Improving a minibinder against a VapC9 PIN-like protein

The target is a VapC9 PIN-like domain-containing protein from Candidatus Woesearchaeota.

Target sequence: MAKVLLDTNFLMIPGQFKVDIFSELSRIFVNPELFTLDLNIREIEEILKQGSSREKKAAKIALALVKRKSVSIIKTKSFLNRIENPRDTDSFIVECSKDGYAVATQDQELKRRLASSVPRIVLRKKKFLALIG

Starting minibinder: QELDDEEVEKLLIDVSEIFKKYQKENPGYRKASDDELNFAIRLFSSGSNPKLDEKELVLIFADLLTDRAEEFYEFYKKEKQ

Co-folded model of the target and the binder:
Amino acid sequence: MAKVLLDTNFLMIPGQFKVDIFSELSRIFVNPELFTLDLNIREIEEILKQGSSREKKAAKIALALVKRKSVSIIKTKSFLNRIENPRDTDSFIVECSKDGYAVATQDQELKRRLASSVPRIVLRKKKFLALIG
Amino acid sequence: QELDDEEVEKLLIDVSEIFKKYQKENPGYRKASDDELNFAIRLFSSGSNPKLDEKELVLIFADLLTDRAEEFYEFYKKEKQ
Repeated sequence: MAKVLLDTNFLMIPGQFKVDIFSELSRIFVNPELFTLDLNIREIEEILKQGSSREKKAAKIALALVKRKSVSIIKTKSFLNRIENPRDTDSFIVECSKDGYAVATQDQELKRRLASSVPRIVLRKKKFLALIG
Repeated sequence: QELDDEEVEKLLIDVSEIFKKYQKENPGYRKASDDELNFAIRLFSSGSNPKLDEKELVLIFADLLTDRAEEFYEFYKKEKQ
């Protein structure tokens, strides 16, 4: 079964672009298991406090979907021994990806940091998901 | 208190019909298209665990469609009486 790690911006997609990323992931993978980091959840919560009206709505929708779709929250505290000097949430995503996850992200810098063996999932044309690599 | 997927879908279909009535009674507001309404129903109709209660589902459905989700929820409650 595929394990998919969703970053903050990916969880925001349904509210921002009205794309059902969950049905798209089920099209790409047979019965995917979905994950996000506790740090990604904290980023969404920060957007809920300080974002624009549109961003706040997308953040509310993202948190509801994490609950409704049973997205598992990985506690990044468990990776502190594996990462020297973590600078950002992306350091934890890169480290977690070593444990057999595909990574769903739009961030070009994060994609460059992932090992070539890690499958990437991207949103194309603000309309559908594609599996890269 | 917890709804299964079929119960959630039935709820969201009802909520969508009430939302259409709400839009007719508030013609100065942005109108959600039929495609937007169907997207909102489908997005929340399936899930592996129904952990949202009715109020949460109605508010989140409304948030996809309007800036006035709390106003809609009060309208929804009156329609359900």

Every structure and effect described here comes from computational prediction, and no binding was measured.

The first variant carries the binder swap D63→G and comes out behind the starting design, our initial reference, in the prediction. On the binder's third helix, D63 forms a salt bridge with target K60 and a backbone-mediated hydrogen bond with target K57. Glycine only grazes K57, and binder F44, I60 and T66 also lose contacts. Removing the side chain probably loosens this edge of the interface, and glycine tends to destabilize helices.

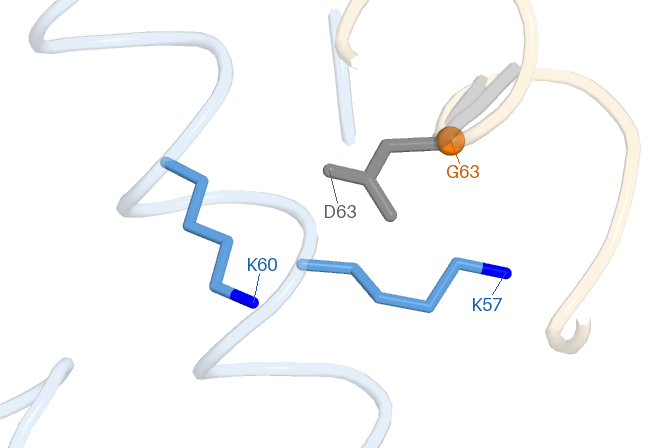
D63→G beside target K57 and K60, with the old side chain gray, the new one orange and target residues blue. Each close-up shows one of several predicted models, with close polar atoms joined by dashes; the text goes by what most predictions agree on, which may be fewer bonds.

E2→N, near the binder's N-terminus, is predicted to be neutral. Neither glutamate nor asparagine makes lasting contact with the target, so the lost charge has no partner to miss. The reference is unchanged.

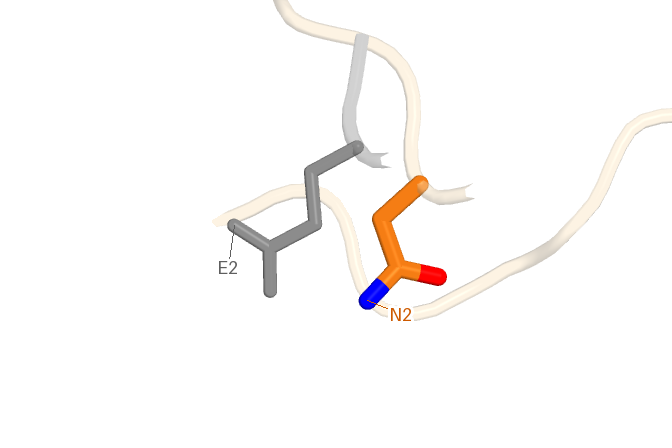
E2→N, with no target residue near enough to draw.

With D63→H/L64→F, both on helix 3, predicted binding is weaker. Histidine rests against target K60 but gives up the salt bridge and the hydrogen bond to target K57. Phenylalanine keeps the leucine's contact with target I61 and also reaches K18, while binder F44 and T66 lose contacts. This variant alone cannot show which swap is responsible.

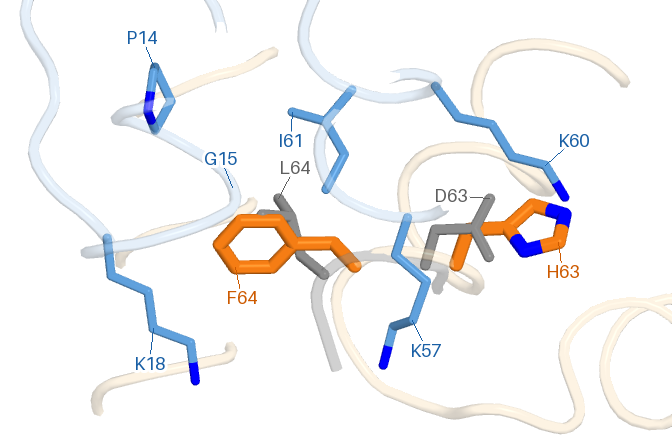
D63→H/L64→F near target K18, K57, K60 and I61.

F39→N/S48→D/L64→W is predicted to be severely damaging, and the binder can no longer be placed reliably on the target. In the reference, F39 on helix 2 lies across target K18, V19 and D20, the loop residue S48 hydrogen-bonds to target S70, and L64 touches target I61. Losing an aromatic surface, adding a charge and introducing a bulky ring could each contribute.

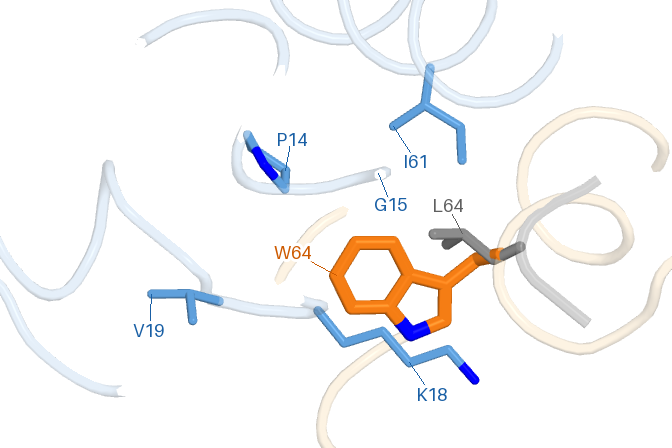
L64→W with target P14, G15, K18, V19 and I61.

Predicted affinity rises with F44→L on helix 2. The phenylalanine sits against target A64, L65 and R68. Leucine gives up that packing but keeps the backbone hydrogen bond to R68, and binder L52 now reaches target A64. A smaller hydrophobic side chain may let the surrounding residues settle more comfortably against the target's helix, so a longer list of contacts need not mean a better fit. This variant becomes the reference.

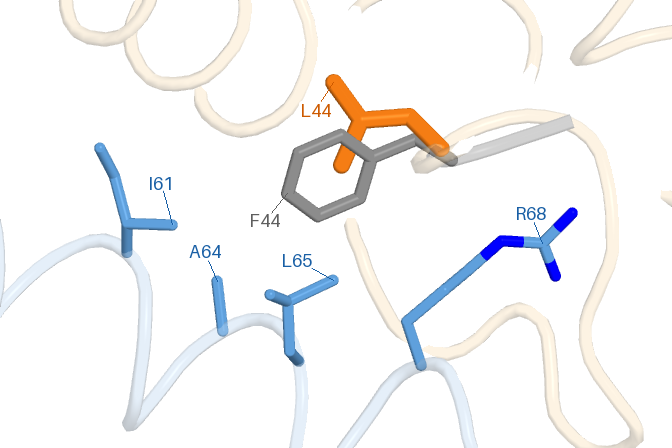
F44→L facing target I61, A64, L65 and R68.

The variant F39→G/D63→N falls far behind it in the prediction. Glycine leaves target K18, V19 and D20 without their aromatic cover. Asparagine still lies against target K57 and I61, but loses the salt bridge to K60 and the hydrogen bond to K57. Binder L64 also loses a backbone hydrogen bond to target K18. The missing ring is a plausible cause, though the swaps are not separated.

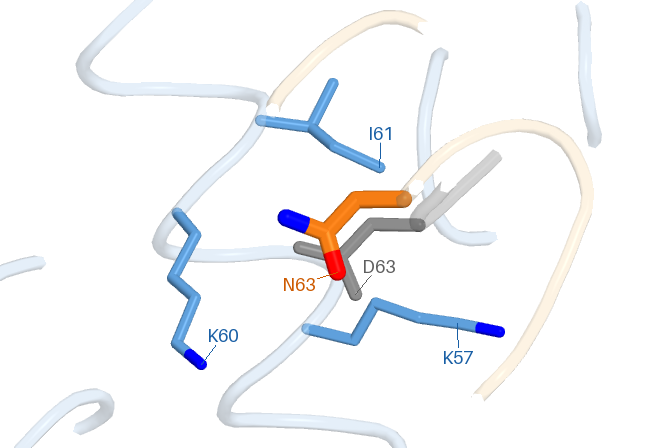
D63→N beside target K57, K60 and I61.

For R42→H/N49→Q/P50→W, at the end of helix 2 and in the following loop, predicted binding is much weaker. Positions 42 and 50 only skim the target, before and after. Glutamine loses the backbone hydrogen bond that N49 makes with target S70, and binder V8, L52 and I60 each lose packing. Such scattered losses suggest a shift in how the binder sits, perhaps because proline helps shape the loop.

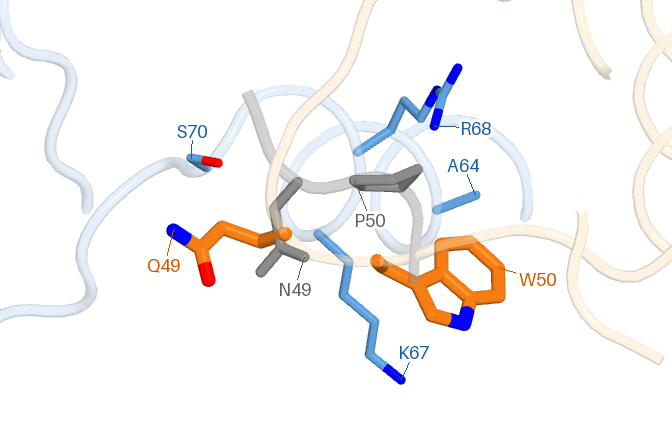
N49→Q/P50→W near target A64, K67, R68 and S70.

L64→F on its own is predicted to be strongly deleterious. Phenylalanine still touches target I61, the backbone hydrogen bond to target K18 disappears, and binder N49 gains contact with target S70. These modest changes do not account for so large an effect. One possibility is that a rigid ring fits the space beside I61 less well than a branched aliphatic side chain.

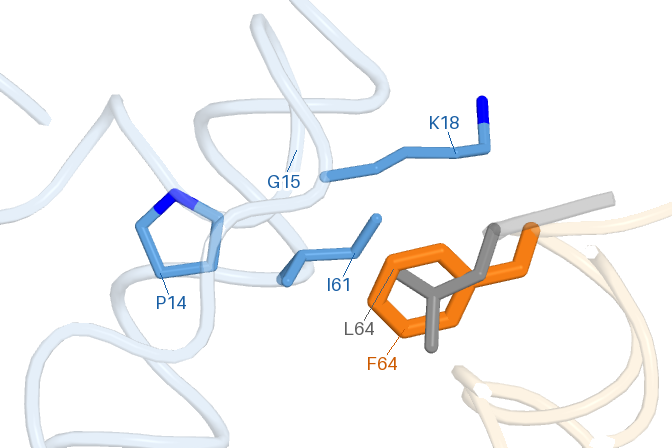
L64→F among target P14, G15, K18 and I61.

Predicted affinity falls sharply with S48→E/L64→W, and no dependable binding mode emerges. The swaps replace the serine that hydrogen-bonds to target S70 and the leucine beside target I61. Tryptophan is larger still than phenylalanine, so a poor fit at binder position 64 is a reasonable inference, although the glutamate may share the blame.

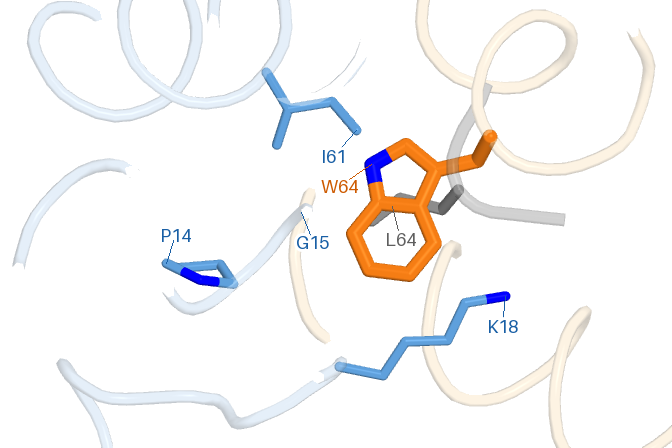
L64→W with target P14, G15, K18 and I61.

E36→Q/L43→N/D67→E also comes out far behind in the prediction, with the binder's position left uncertain. In the reference, binder E36 and D67 form salt bridges with target K18 and K57, respectively. L43, on helix 2, nestles against target D20, F22 and L65 and makes a backbone hydrogen bond with K69. The swaps neutralize one acid, lengthen the other and put a polar amide on a largely hydrophobic patch, which looks the most drastic of these changes.

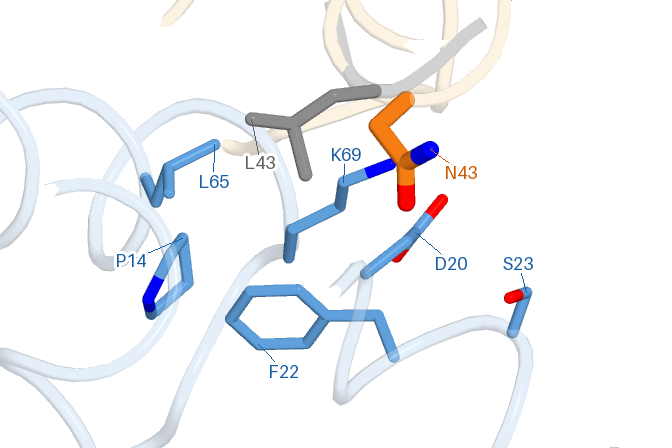
L43→N, overlaid on the reference's pose, with target P14, D20, F22, S23, L65 and K69.

S46→T/L57→F is predicted to be beneficial. In the loop after helix 2, threonine preserves the serine's hydrogen bonding to target K69. On helix 3, L57 has no lasting target contact, whereas phenylalanine reaches target R68, and aromatic rings pair well with arginine's flat, charged group. The gain comes even though binder V8 leaves R68 and binder L64 loses its hydrogen bond to target K18. The new ring is an appealing explanation, but neither swap is tested alone. Both enter the reference.

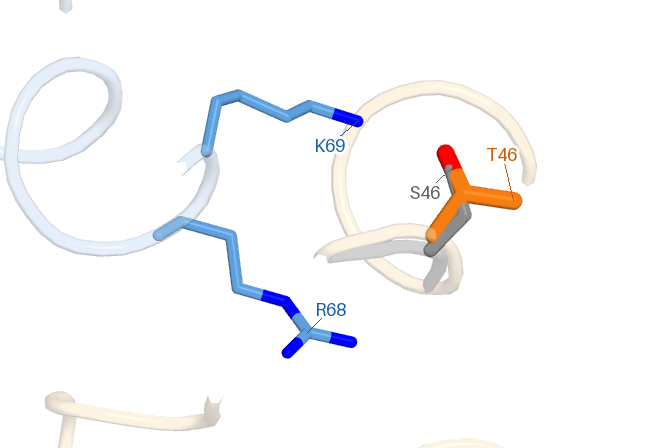
S46→T next to target R68 and K69.

After L44→H, predicted binding is far weaker and the model cannot settle on a bound arrangement. The leucine contributes a backbone hydrogen bond to target R68, which histidine could in principle also make. Since both phenylalanine and leucine support a complex here, the likelier difficulty is a polar ring close to the hydrophobic target L65.

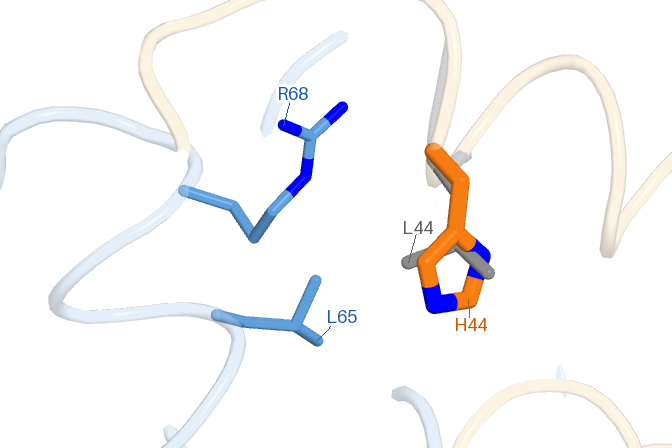
L44→H beside target L65 and R68.

The prediction puts E36→Y/K51→E/I60→V far behind the reference. Tyrosine on helix 2 still lies against target K18 but cannot form the salt bridge. Glutamate in the loop makes firmer contact with target K67, and valine on helix 3 retains packing with target I61 and A64 using a smaller surface. Binder L52 gains contact with target R68, and binder R30 moves away from the like-charged K18. The lost salt bridge and reduced bulk may outweigh those apparent gains.

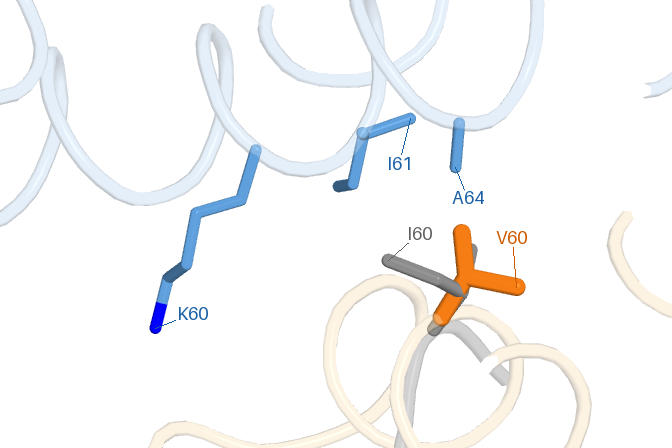
I60→V facing target K60, I61 and A64.

A40→P/T46→S/K51→Y is predicted to be deleterious. Position 40 has no lasting target contact either way, serine keeps the hydrogen bonding to target K69, and tyrosine loses the lysine's faint touch on target K67. Binder V8, S48 and L64 gain contacts, but the salt bridge from binder E36 to target K18 breaks. Proline may distort helix 2, which carries E36, although its effect is not isolated.

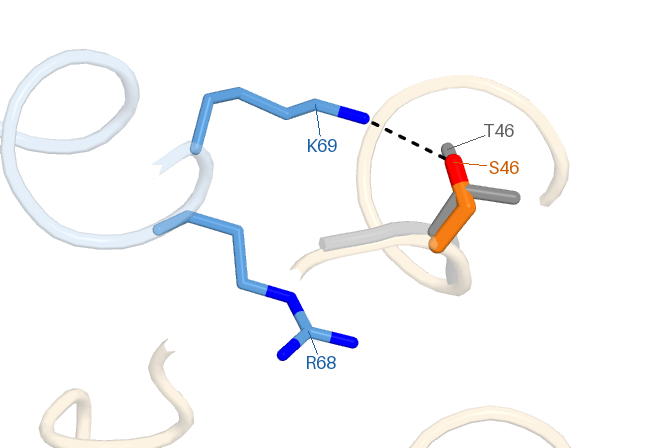
T46→S next to target R68 and K69.

With R30→H/L43→N/S45→K, predicted affinity drops steeply and the binder finds no convincing placement. Replacing the loop residue R30 should ease repulsion from target K18. However, asparagine again removes the leucine from target F22 and L65, and lysine adds positive charge where S45 makes a backbone hydrogen bond with target R68. Either could overwhelm any relief.

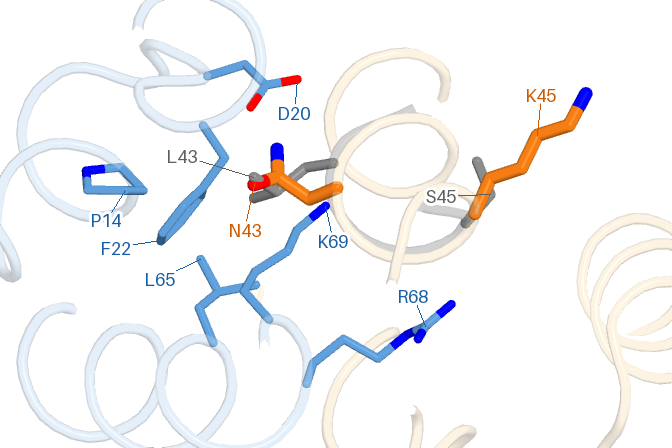
L43→N/S45→K with target P14, D20, F22, L65, R68 and K69.

K51→D/L64→D is predicted to be highly damaging. D51 has no lasting target contact, while D64 still touches target I61 and forms a salt bridge with K18. Binder E36 loses its own bridge to that lysine, so one pairing merely replaces another. Binder N49 gains contacts with target K67, and binder L52 shifts from target A64 to R68. A charged group beside the hydrophobic I61 is probably costly, even with a lysine nearby.

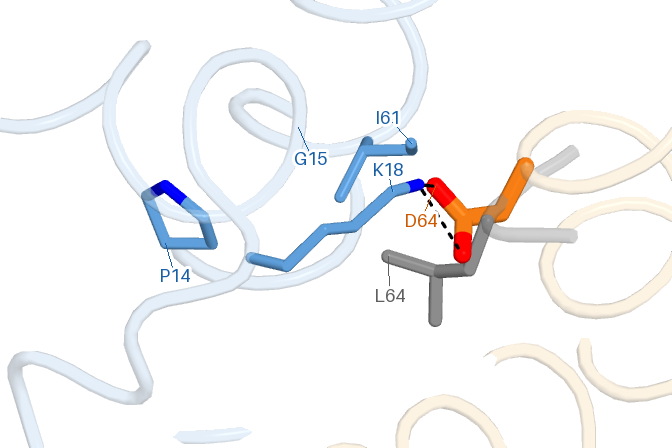
L64→D among target P14, G15, K18 and I61.

The single swap L43→H leaves predicted binding much weaker, with no trustworthy model of the complex. This isolates the position that packs against target D20, F22 and L65. Together with the asparagine variants, it suggests that the patch needs a nonpolar side chain of about leucine's shape.

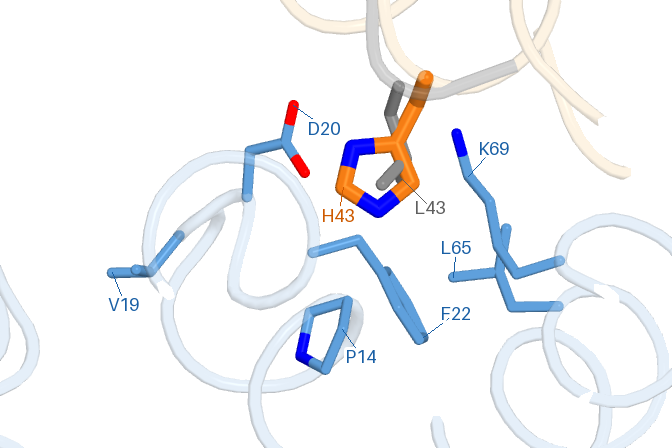
L43→H with target P14, V19, D20, F22, L65 and K69.

S48→G/N49→S/E54→I comes out ahead in the prediction. Binder position 48 trades its hydrogen bond to target S70 for a backbone hydrogen bond with target R68. S49 makes only glancing contact, as N49 does in the reference, and position 54 on helix 3 stays clear of the target. Binder L52 now packs against R68 too. Glycine allows backbone angles that other residues resist, which may help the loop wrap around this arginine, but the credit belongs to the swaps as a group. They all pass into the reference.

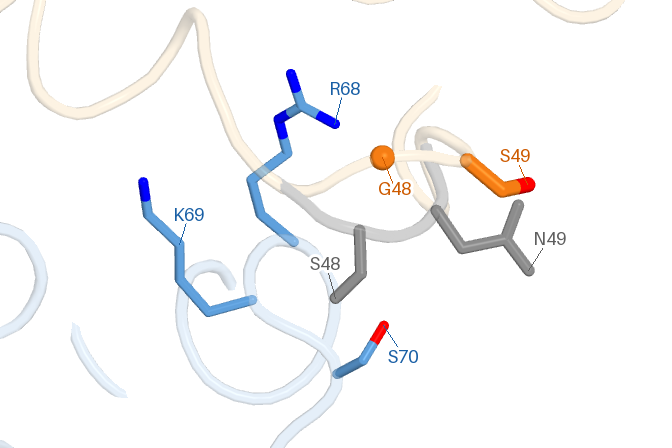
S48→G/N49→S near target R68, K69 and S70.

D63→H alone is predicted to be tolerated, with essentially no change, and the reference stands. Histidine loses the salt bridge to target K60 but packs against that lysine as well as K57 and I61. Packing can apparently stand in for the charge here, which glycine cannot offer. This also points toward L64→F as the liability in the earlier pair, although the reference differs.

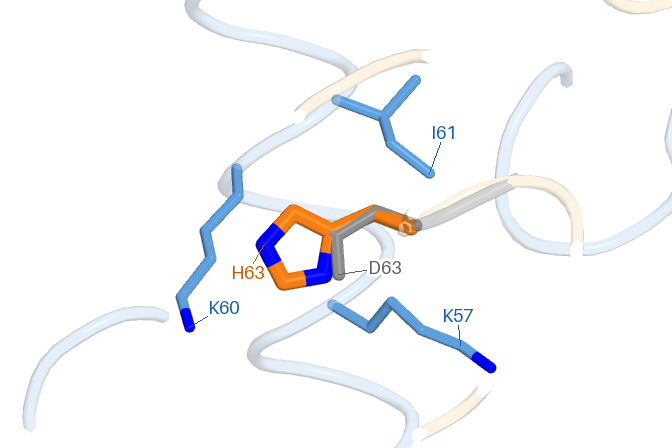
D63→H beside target K57, K60 and I61.

The best design overall carries F44→L/S46→T/S48→G/N49→S/E54→I/L57→F. It comes out far ahead of the starting design in the prediction, and its interface is modelled with confidence.

Final minibinder: QELDDEEVEKLLIDVSEIFKKYQKENPGYRKASDDELNFAIRLLSTGGSPKLDIKEFVLIFADLLTDRAEEFYEFYKKEKQ

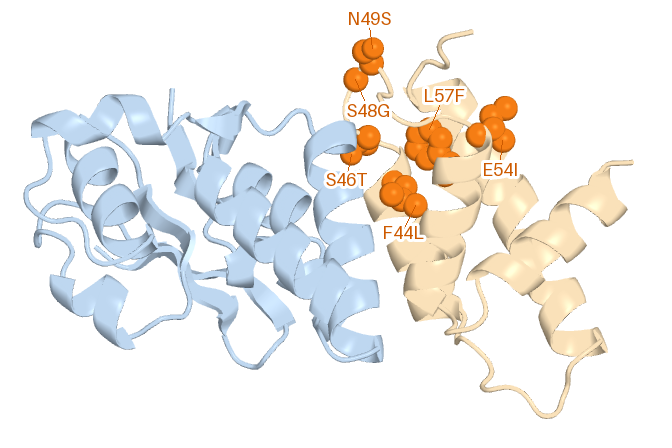
The final complex, with the target pale blue, the binder pale orange and the side chains that differ from the start as orange spheres.

Against this target, the predictions favor nonpolar side chains of the right size at the heart of the interface. Binder L43 suits target F22 and L65, binder L64 suits target I61, and leucine does better than phenylalanine at binder position 44. Binder F39, over target K18 to D20, and binder I60, against target I61 and A64, also look worth keeping, though they are only ever changed alongside other swaps.

Around that core, the predictions favor a binder that surrounds target R68, with backbone hydrogen bonds from positions 44, 45 and 48, packing from L52 and F57, and a salt bridge from D5. A small hydroxyl side chain at binder position 46 engages target K69. Binder acids meet the target's lysines: E36 with K18, E56 with K67, D63 with K60 and D67 with K57. Position 63 also accepts histidine.

The predictions argue against histidine at binder positions 43 and 44, an aromatic ring at 64 and glycine at 63. On the weaker evidence of combined swaps, they also discourage asparagine at 43, aspartate at 64, removing the ring at 39 or the charge at 36, and placing proline within helix 2.